User: Which surface of the isochorismatase-like domain-containing protein from Haematospirillum is the site for this 71-residue minibinder?

Target: MRAQVQDSVLFIIDVQEGRCPVVDNPRKVIFNCARLLRGASIFGIPAIVTELCPDIFGPVMPDLRDLLSDYLPVARRTLSCMADQDKHSVTTQLAGRNVRSVIVGGVEAHVSVLQTVLDLMAADYRVYVVSDACSSRHVDEEQAAMARMQALGCQIVTTEMLLFEWVGTADSPVFRTLVDSLIR

Starting binder: MKKKSWASSFSEEEIQEFADWFIENMAKNATPEDFERNAGYLLFWIDDADDEAERKMFEKMYERLLELAAQ

A model of the two together, with the target as the first chain:
């Protein structure tokens, strides 16, 4: 099923200064996460950015922070973003919204991303994993994680596939902006 | 078994461009604490690198970091 603008939330997981440079092709990950964040802003889709142990791994990359109107990352010490239940947790934010579809990018595909996706699926969300906006330190770990998530029923998509699905489920006034500024 | 890094698939020029871009991006409005934290990451990654190409990439980042810290 195509991702629907009306019931989507964007998750950008742990694209932090102390984590991102060691993953495979980190520039691509940062670039595509930025495209997803800009697309989400254009379509009015909520975005949640997360940080694993930011006292150790530092903040989200500046290029992504600059795209947020308010920099309010969800910090945690658990691998799954869904493990916390506090006031500002991912779980609480999702429960407070009409969310059916969760769009996922970030690092590492086989660690925080996988653990979060497993919990999202257990909570009966439709999960879209944006493979070219995810990465792991080693390609074999990333490939195994993608294969596992696909086998469990996740929708594996690319950044451009996801952006065009949003265009298709939104009315046409946004299409020109997206094509001219985000996809190219 | 020794793993092959993504850096080994790119030219030295491409790796230099990435290293400069990353460190210059990090340095925007960076505090002395930000520089110290990132220096720590880079020294650890140099020691833990998977291959020579990745180690050289992190060394280029570290050199660039020191240049910006000196102003």
């Amino acid at each position: 099923m195509r991702a629907q603008v009306q019931d989507s939330v964007l998750f950008i997981i742990d694209v932090q200064e102390g984590r991102c440079p060691v993953v495979d092709n980190p520039r691509k990950v940062i670039f595509n996460c930025a495209r997803l964040l800009r697309g989400a802003s254009i379509f009015g889709i909520p975005a949640i950015v997360t940080e694993l142990c930011p006292d150790i791994f530092g903040p989200v990359m500046p290029d992504l922070r600059d795209l947020l109107s308010d920099y309010l990352p969800v910090a945690r010490r658990t691998l799954s973003c869904m493990a916390d239940q506090d006031k500002h947790s991912v779980t609480t934010q999702l429960a407070g919204r009409n969310v059916r579809s969760v769009i996922v990018g970030g690092v590492e595909a086989h660690v925080s991303v996988l653990q979060t996706v497993l919990d999202l699926m257990a909570a009966d969300y439709r999960v879209y994993v944006v493979s070219d906006a995810c990465s792991s330190r080693h390609v074999d770990e990333e490939q195994a994680a993608m294969a596992r998530m696909q086998a469990l029923g996740c929708q594996i998509v690319t950044t451009e596939m996801l952006l065009f699905e949003w265009v298709g489920t939104a009315d046409s006034p946004v299409f020109r902006t997206l094509v001219d500024s985000l996809i190219r | 078994m020794k793993k092959k890094s993504w850096a080994s698939s790119f030219s030295e020029e491409e790796i230099q461009e990435f290293a400069d871009w990353f460190i210059e991006n990090m340095a925007k409005n960076a505090t002395p604490e930000d520089f110290e934290r990132n220096a720590g990451y880079l020294l650890f990654w140099i020691d833990d690198a998977d291959d020579e190409a990745e180690r050289k990439m992190f060394e280029k980042m570290y050199e660039r970091l020191l240049e910006l810290a000196a102003q």

Model: It is a patch of helices and loops, drawn from target stretches E17 to I30, P54 to D66 and R137 to E141, that mixes nonpolar and charged residues. The starting binder has no reliable placement there. All structures and binding outcomes here are computed predictions, not measurements. Each step edits the best design so far, called the parent sequence.

User: The first step is R to S at position 37, in helix 2, where the arginine's contacts are unknown. Is the variant predicted to be a stronger binder than the parent sequence, or a weaker one?

Model: A weaker one. Neither version docks reliably, so contacts cannot explain why. R37 stays.

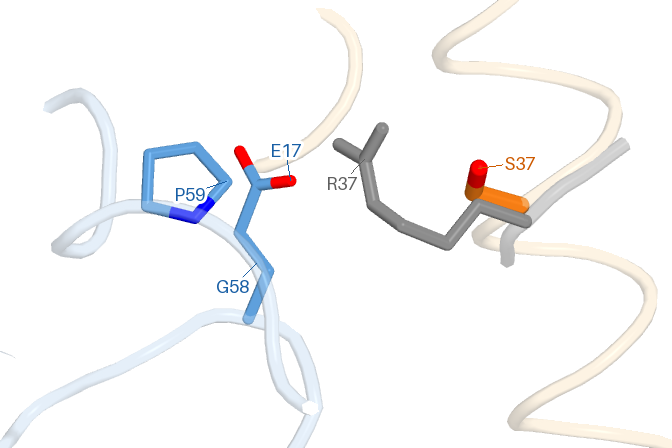
R to S at position 37, with the old side chain gray, the new one orange, and target E17, G58 and P59 blue. Dashes in these pictures mark polar contacts in a single prediction; the description keeps to bonds found in a majority of the models.

User: Take W to L at loop position 6 with E to P at position 54, in helix 3. Is this a poorer predicted binder?

Model: Yes, a poorer one, and both edits are dropped. Its placement is uncertain too. Proline can disrupt a helix, but either edit could be responsible.

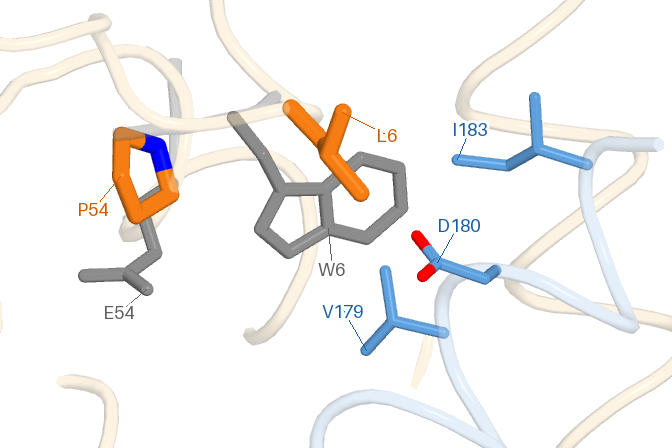
W to L at position 6 and E to P at position 54, with the old binder overlaid on the new pose near target V179, D180 and I183.

User: How does R to M at position 37 plus N to L at position 38, both in helix 2, compare with the parent sequence in predicted affinity?

Model: It falls short, so neither is kept. Two polar side chains become nonpolar, but there is no dependable interface to interpret.

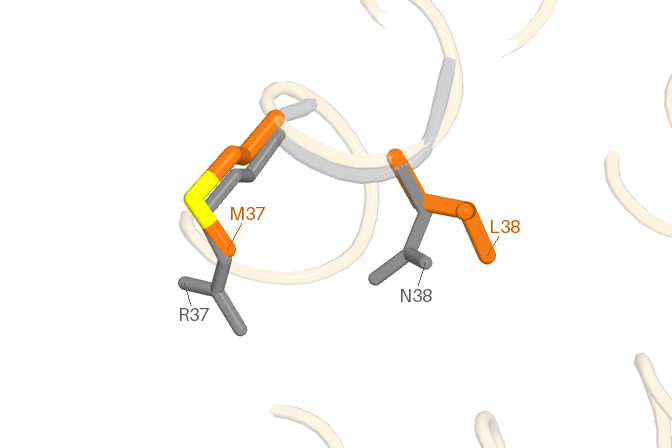
R to M at position 37 and N to L at position 38, with the old binder overlaid on the new pose and no target residue close enough to draw.

User: Does E to D at position 54 alone reduce predicted binding?

Model: Yes, it reduces it, and E54 stays. Aspartate keeps the charge with less reach, though the docking is too uncertain to show whether that matters.

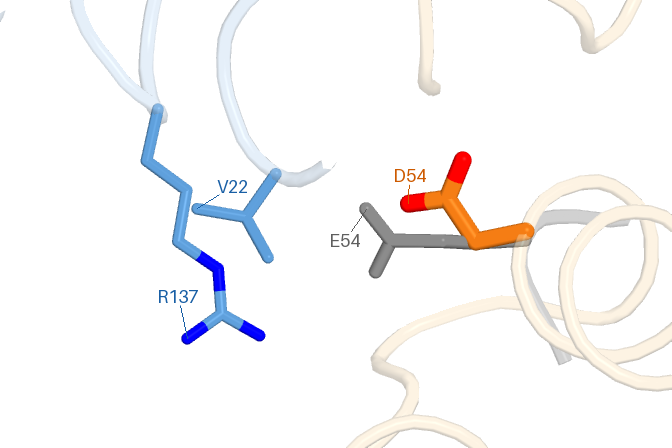
E to D at position 54, with target V22 and R137.

User: Does A to F at position 49, in a loop, do anything to modelled binding?

Model: Yes, it weakens it. The binder still has no settled position, leaving the cause unclear. A49 stays.

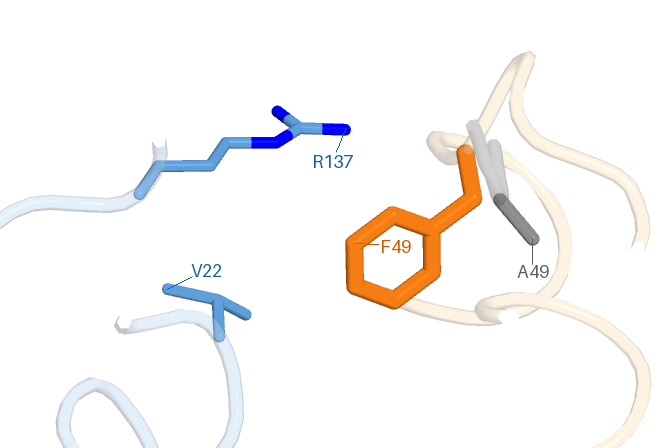
A to F at position 49, with target V22 and R137.

User: Would M to K at position 26, in helix 1, be expected to raise or lower binding?

Model: Lower it, most likely, so M26 stays. The edit adds charge at a nonpolar position, but no trustworthy contacts account for the result.

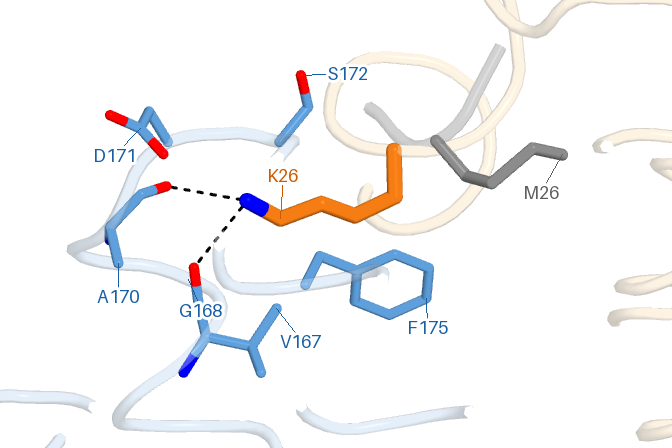
M to K at position 26, with the old binder overlaid on the new pose near target V167, D171 and F175.

User: Next is K to R at position 28, a loop lysine with no established contacts. Is the prediction stronger or weaker binding?

Model: Stronger, and this becomes the parent sequence. The binder now has a well-defined placement. R28 forms salt bridges with target D63 and D66, rests against P62 and hydrogen-bonds to its backbone. Arginine's broad guanidinium group probably engages these partners together better than lysine's single amine can.

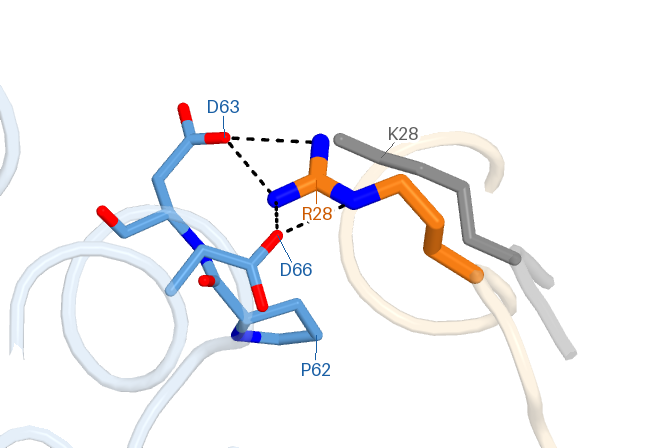
K to R at position 28, with target P62, D63 and D66.

User: Binder W45, in helix 2, lies against target V22. Does W to M at position 45 give a poorer predicted binder?

Model: Yes, a far poorer one, with no reliable placement. Flexible methionine probably cannot replace the broad ring on this nonpolar spot. W45 stays.

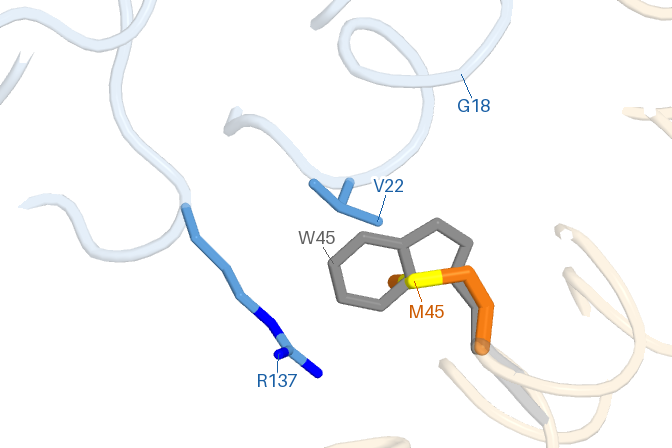
W to M at position 45, overlaid on the parent's pose near target G18, V22 and R137.

User: Binder M26 touches target E17. How does M to F at position 26 compare in computed affinity?

Model: It falls far short of the parent sequence and is discarded. The docking becomes uncertain, perhaps because a rigid ring cannot fit where slender methionine does.

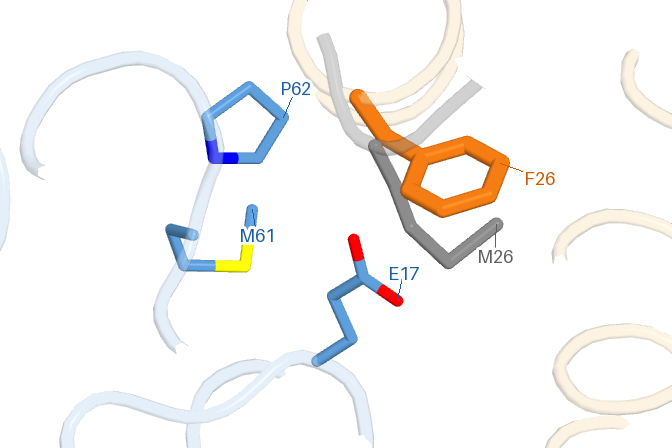
M to F at position 26, with target E17, M61 and P62.

User: Binder R28 engages target P62, D63 and D66. Does R to M at position 28 reduce predicted binding?

Model: Yes, sharply, and the defined placement disappears. Methionine cannot form the salt bridges or donate the side-chain hydrogen bond, which likely explains the loss. R28 stays.

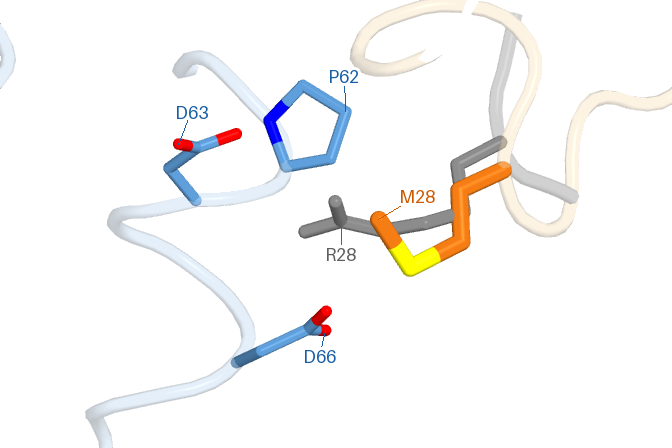
R to M at position 28, with target P62, D63 and D66.

User: Binder R37 forms a salt bridge with target E17 and touches G58. Does R to K at position 37 change modelled binding at all?

Model: Yes, it weakens it greatly, leaving no dependable docking, so R37 stays. With serine also losing here, arginine's reach and shape seem to matter beyond its charge.

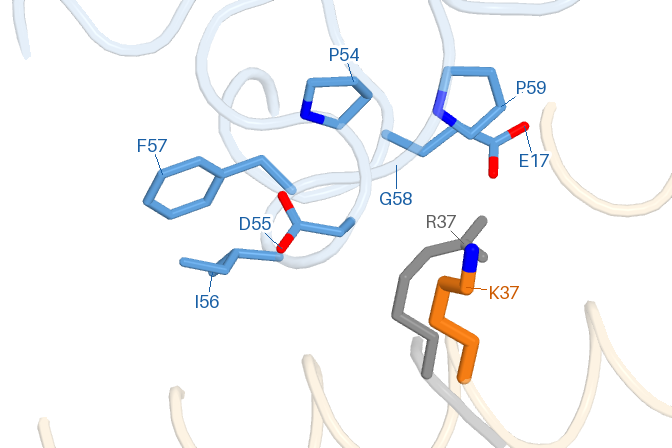
R to K at position 37, with target E17 and P54 through P59.

User: Binder Y41, in helix 2, sits against target G18 and F57. Would Y to I at position 41 be expected to raise or lower binding?

Model: Raise it, by a large margin, and the edit joins the parent sequence. I41 touches just target G18 at this stage, so added contacts do not explain the gain. A smaller nonpolar side chain may let the helix seat more comfortably.

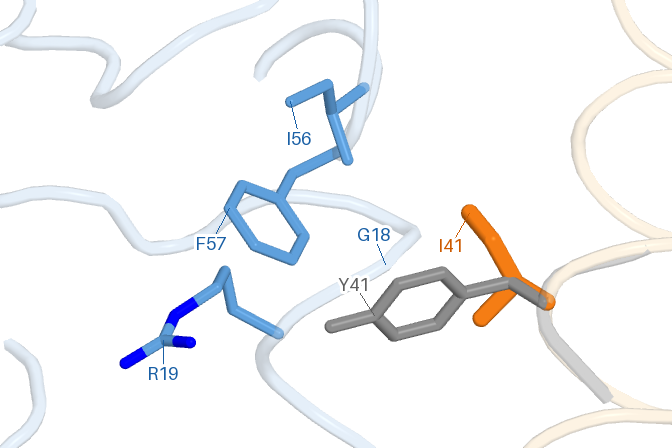
Y to I at position 41, with target G18, R19, I56 and F57.

User: Now pair F to E at position 18 with D to A at position 50. Binder F18, in helix 1, touches target P26 and R27. Binder D50, in a loop, forms a salt bridge with target R137 and touches and hydrogen-bonds to H138. Is predicted binding stronger or weaker?

Model: Stronger, and both edits carry forward. E18 lies against target R27 and forms a salt bridge with it, while A50 only grazes R137. Binder K3 gains contact with target D140, and binder F22 trades target C20 for P26 and R27. Binder W45 and M61 lose contact with target R137 and P21, respectively. The new charge pair may help, but neither edit can be credited alone.

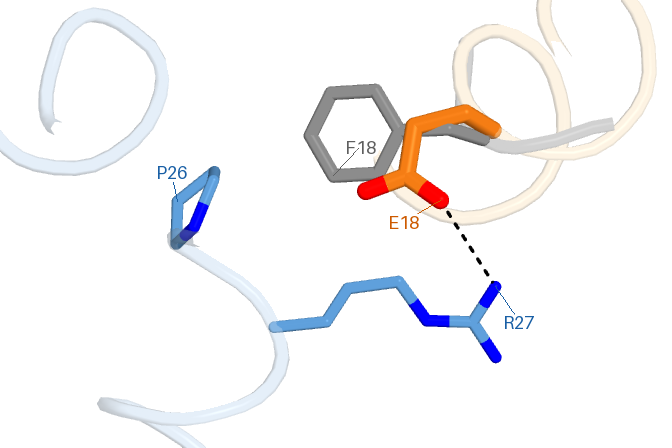
F to E at position 18, with target P26 and R27.

User: Consider W to V at position 6 with R to M at position 28. W6 hydrogen-bonds to the backbone of target V23 and lies along D24, N25 and P26, while R28 still engages target P62, D63 and D66. Is this a poorer predicted binder?

Model: Yes, far poorer, with no clear placement, and both edits are dropped. Methionine at position 28 is very costly by itself, so valine's effect remains unknown.

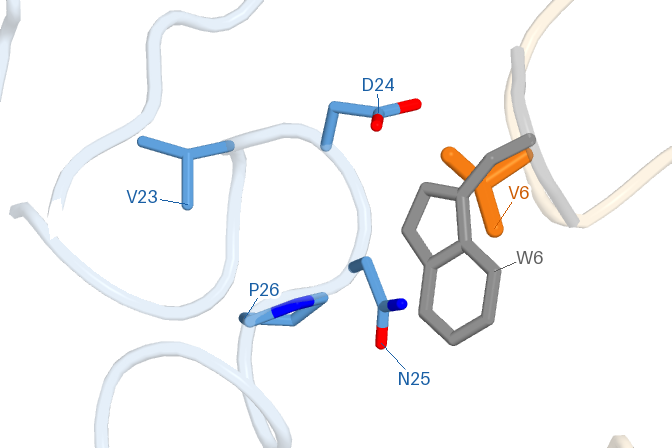
W to V at position 6, overlaid on the parent's pose near target V23 through P26.

User: Starting from those same W6 contacts, how does W to R at position 6 compare in predicted affinity?

Model: It outperforms the parent sequence and replaces it. R6 hydrogen-bonds to the backbones of target P21 and V23 and touches D24 and P26. Binder K3, E18 and F58 lose packing against target D140, R27 and P21, respectively. Arginine's several donors suit exposed backbone carbonyls, which plausibly outweighs those losses.

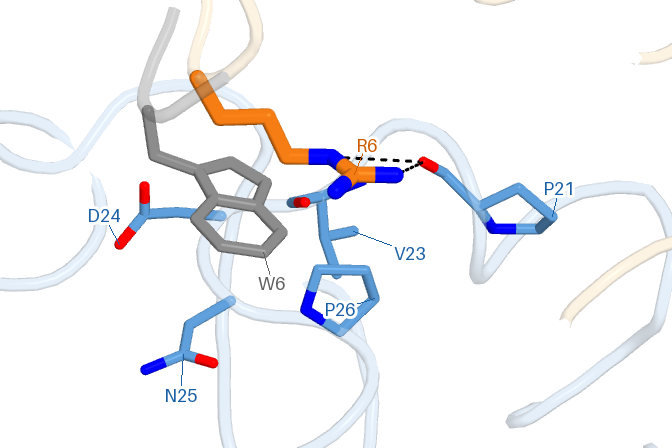
W to R at position 6, with target P21 and V23 through P26.

User: Binder M26 now rests against target E17 and M61. Does M to K at position 26 reduce predicted binding in this setting?

Model: Yes, severely, and the placement becomes unreliable, so M26 stays. Although target E17 is acidic, burying a charge beside target M61 may cost more than any pairing returns.

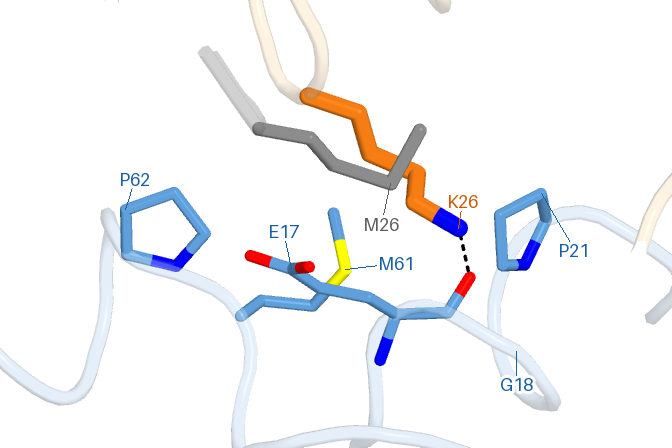
M to K at position 26, with target E17, G18, P21, M61 and P62.

User: Which design comes out best overall?

Model: The one carrying W to R at position 6, F to E at position 18, K to R at position 28, Y to I at position 41 and D to A at position 50. It is predicted to bind far better than the start, with a confidently modelled interface.

Final binder: MKKKSRASSFSEEEIQEEADWFIENMARNATPEDFERNAGILLFWIDDAADEAERKMFEKMYERLLELAAQ

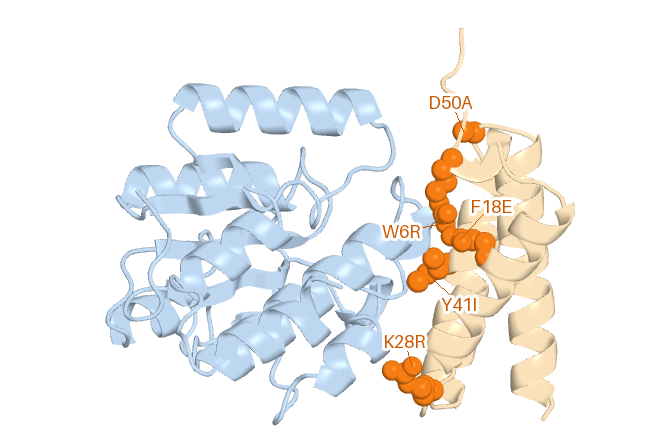
The final complex, with the target pale blue, the binder pale orange and side chains that differ from the start as orange spheres.

User: What does this target want from a binder?

Model: The predictions favor arginine at three binder positions: 28 for target D63, D66 and the P62 backbone, 37 for target E17, and 6 for the backbone of target P21 and V23. For packing, they favor slender M26 against target E17 and M61, compact I41 against target G18 and F57, and broad W45 over target G18, P21 and V22.

Other contacts have less direct support. Binder E17 and E18 pair with target R27, binder D48 and E54 pair with target R137, and the binder's aromatic W21 and F22 cover target R27 and I30.

The predictions disfavor lysine or methionine at 28, lysine or serine at 37, lysine or phenylalanine at 26, tyrosine at 41, methionine at 45, phenylalanine at 49 and aspartate at 54. They favor matching a side chain's shape and reach to this surface as carefully as its charge or hydrophobicity.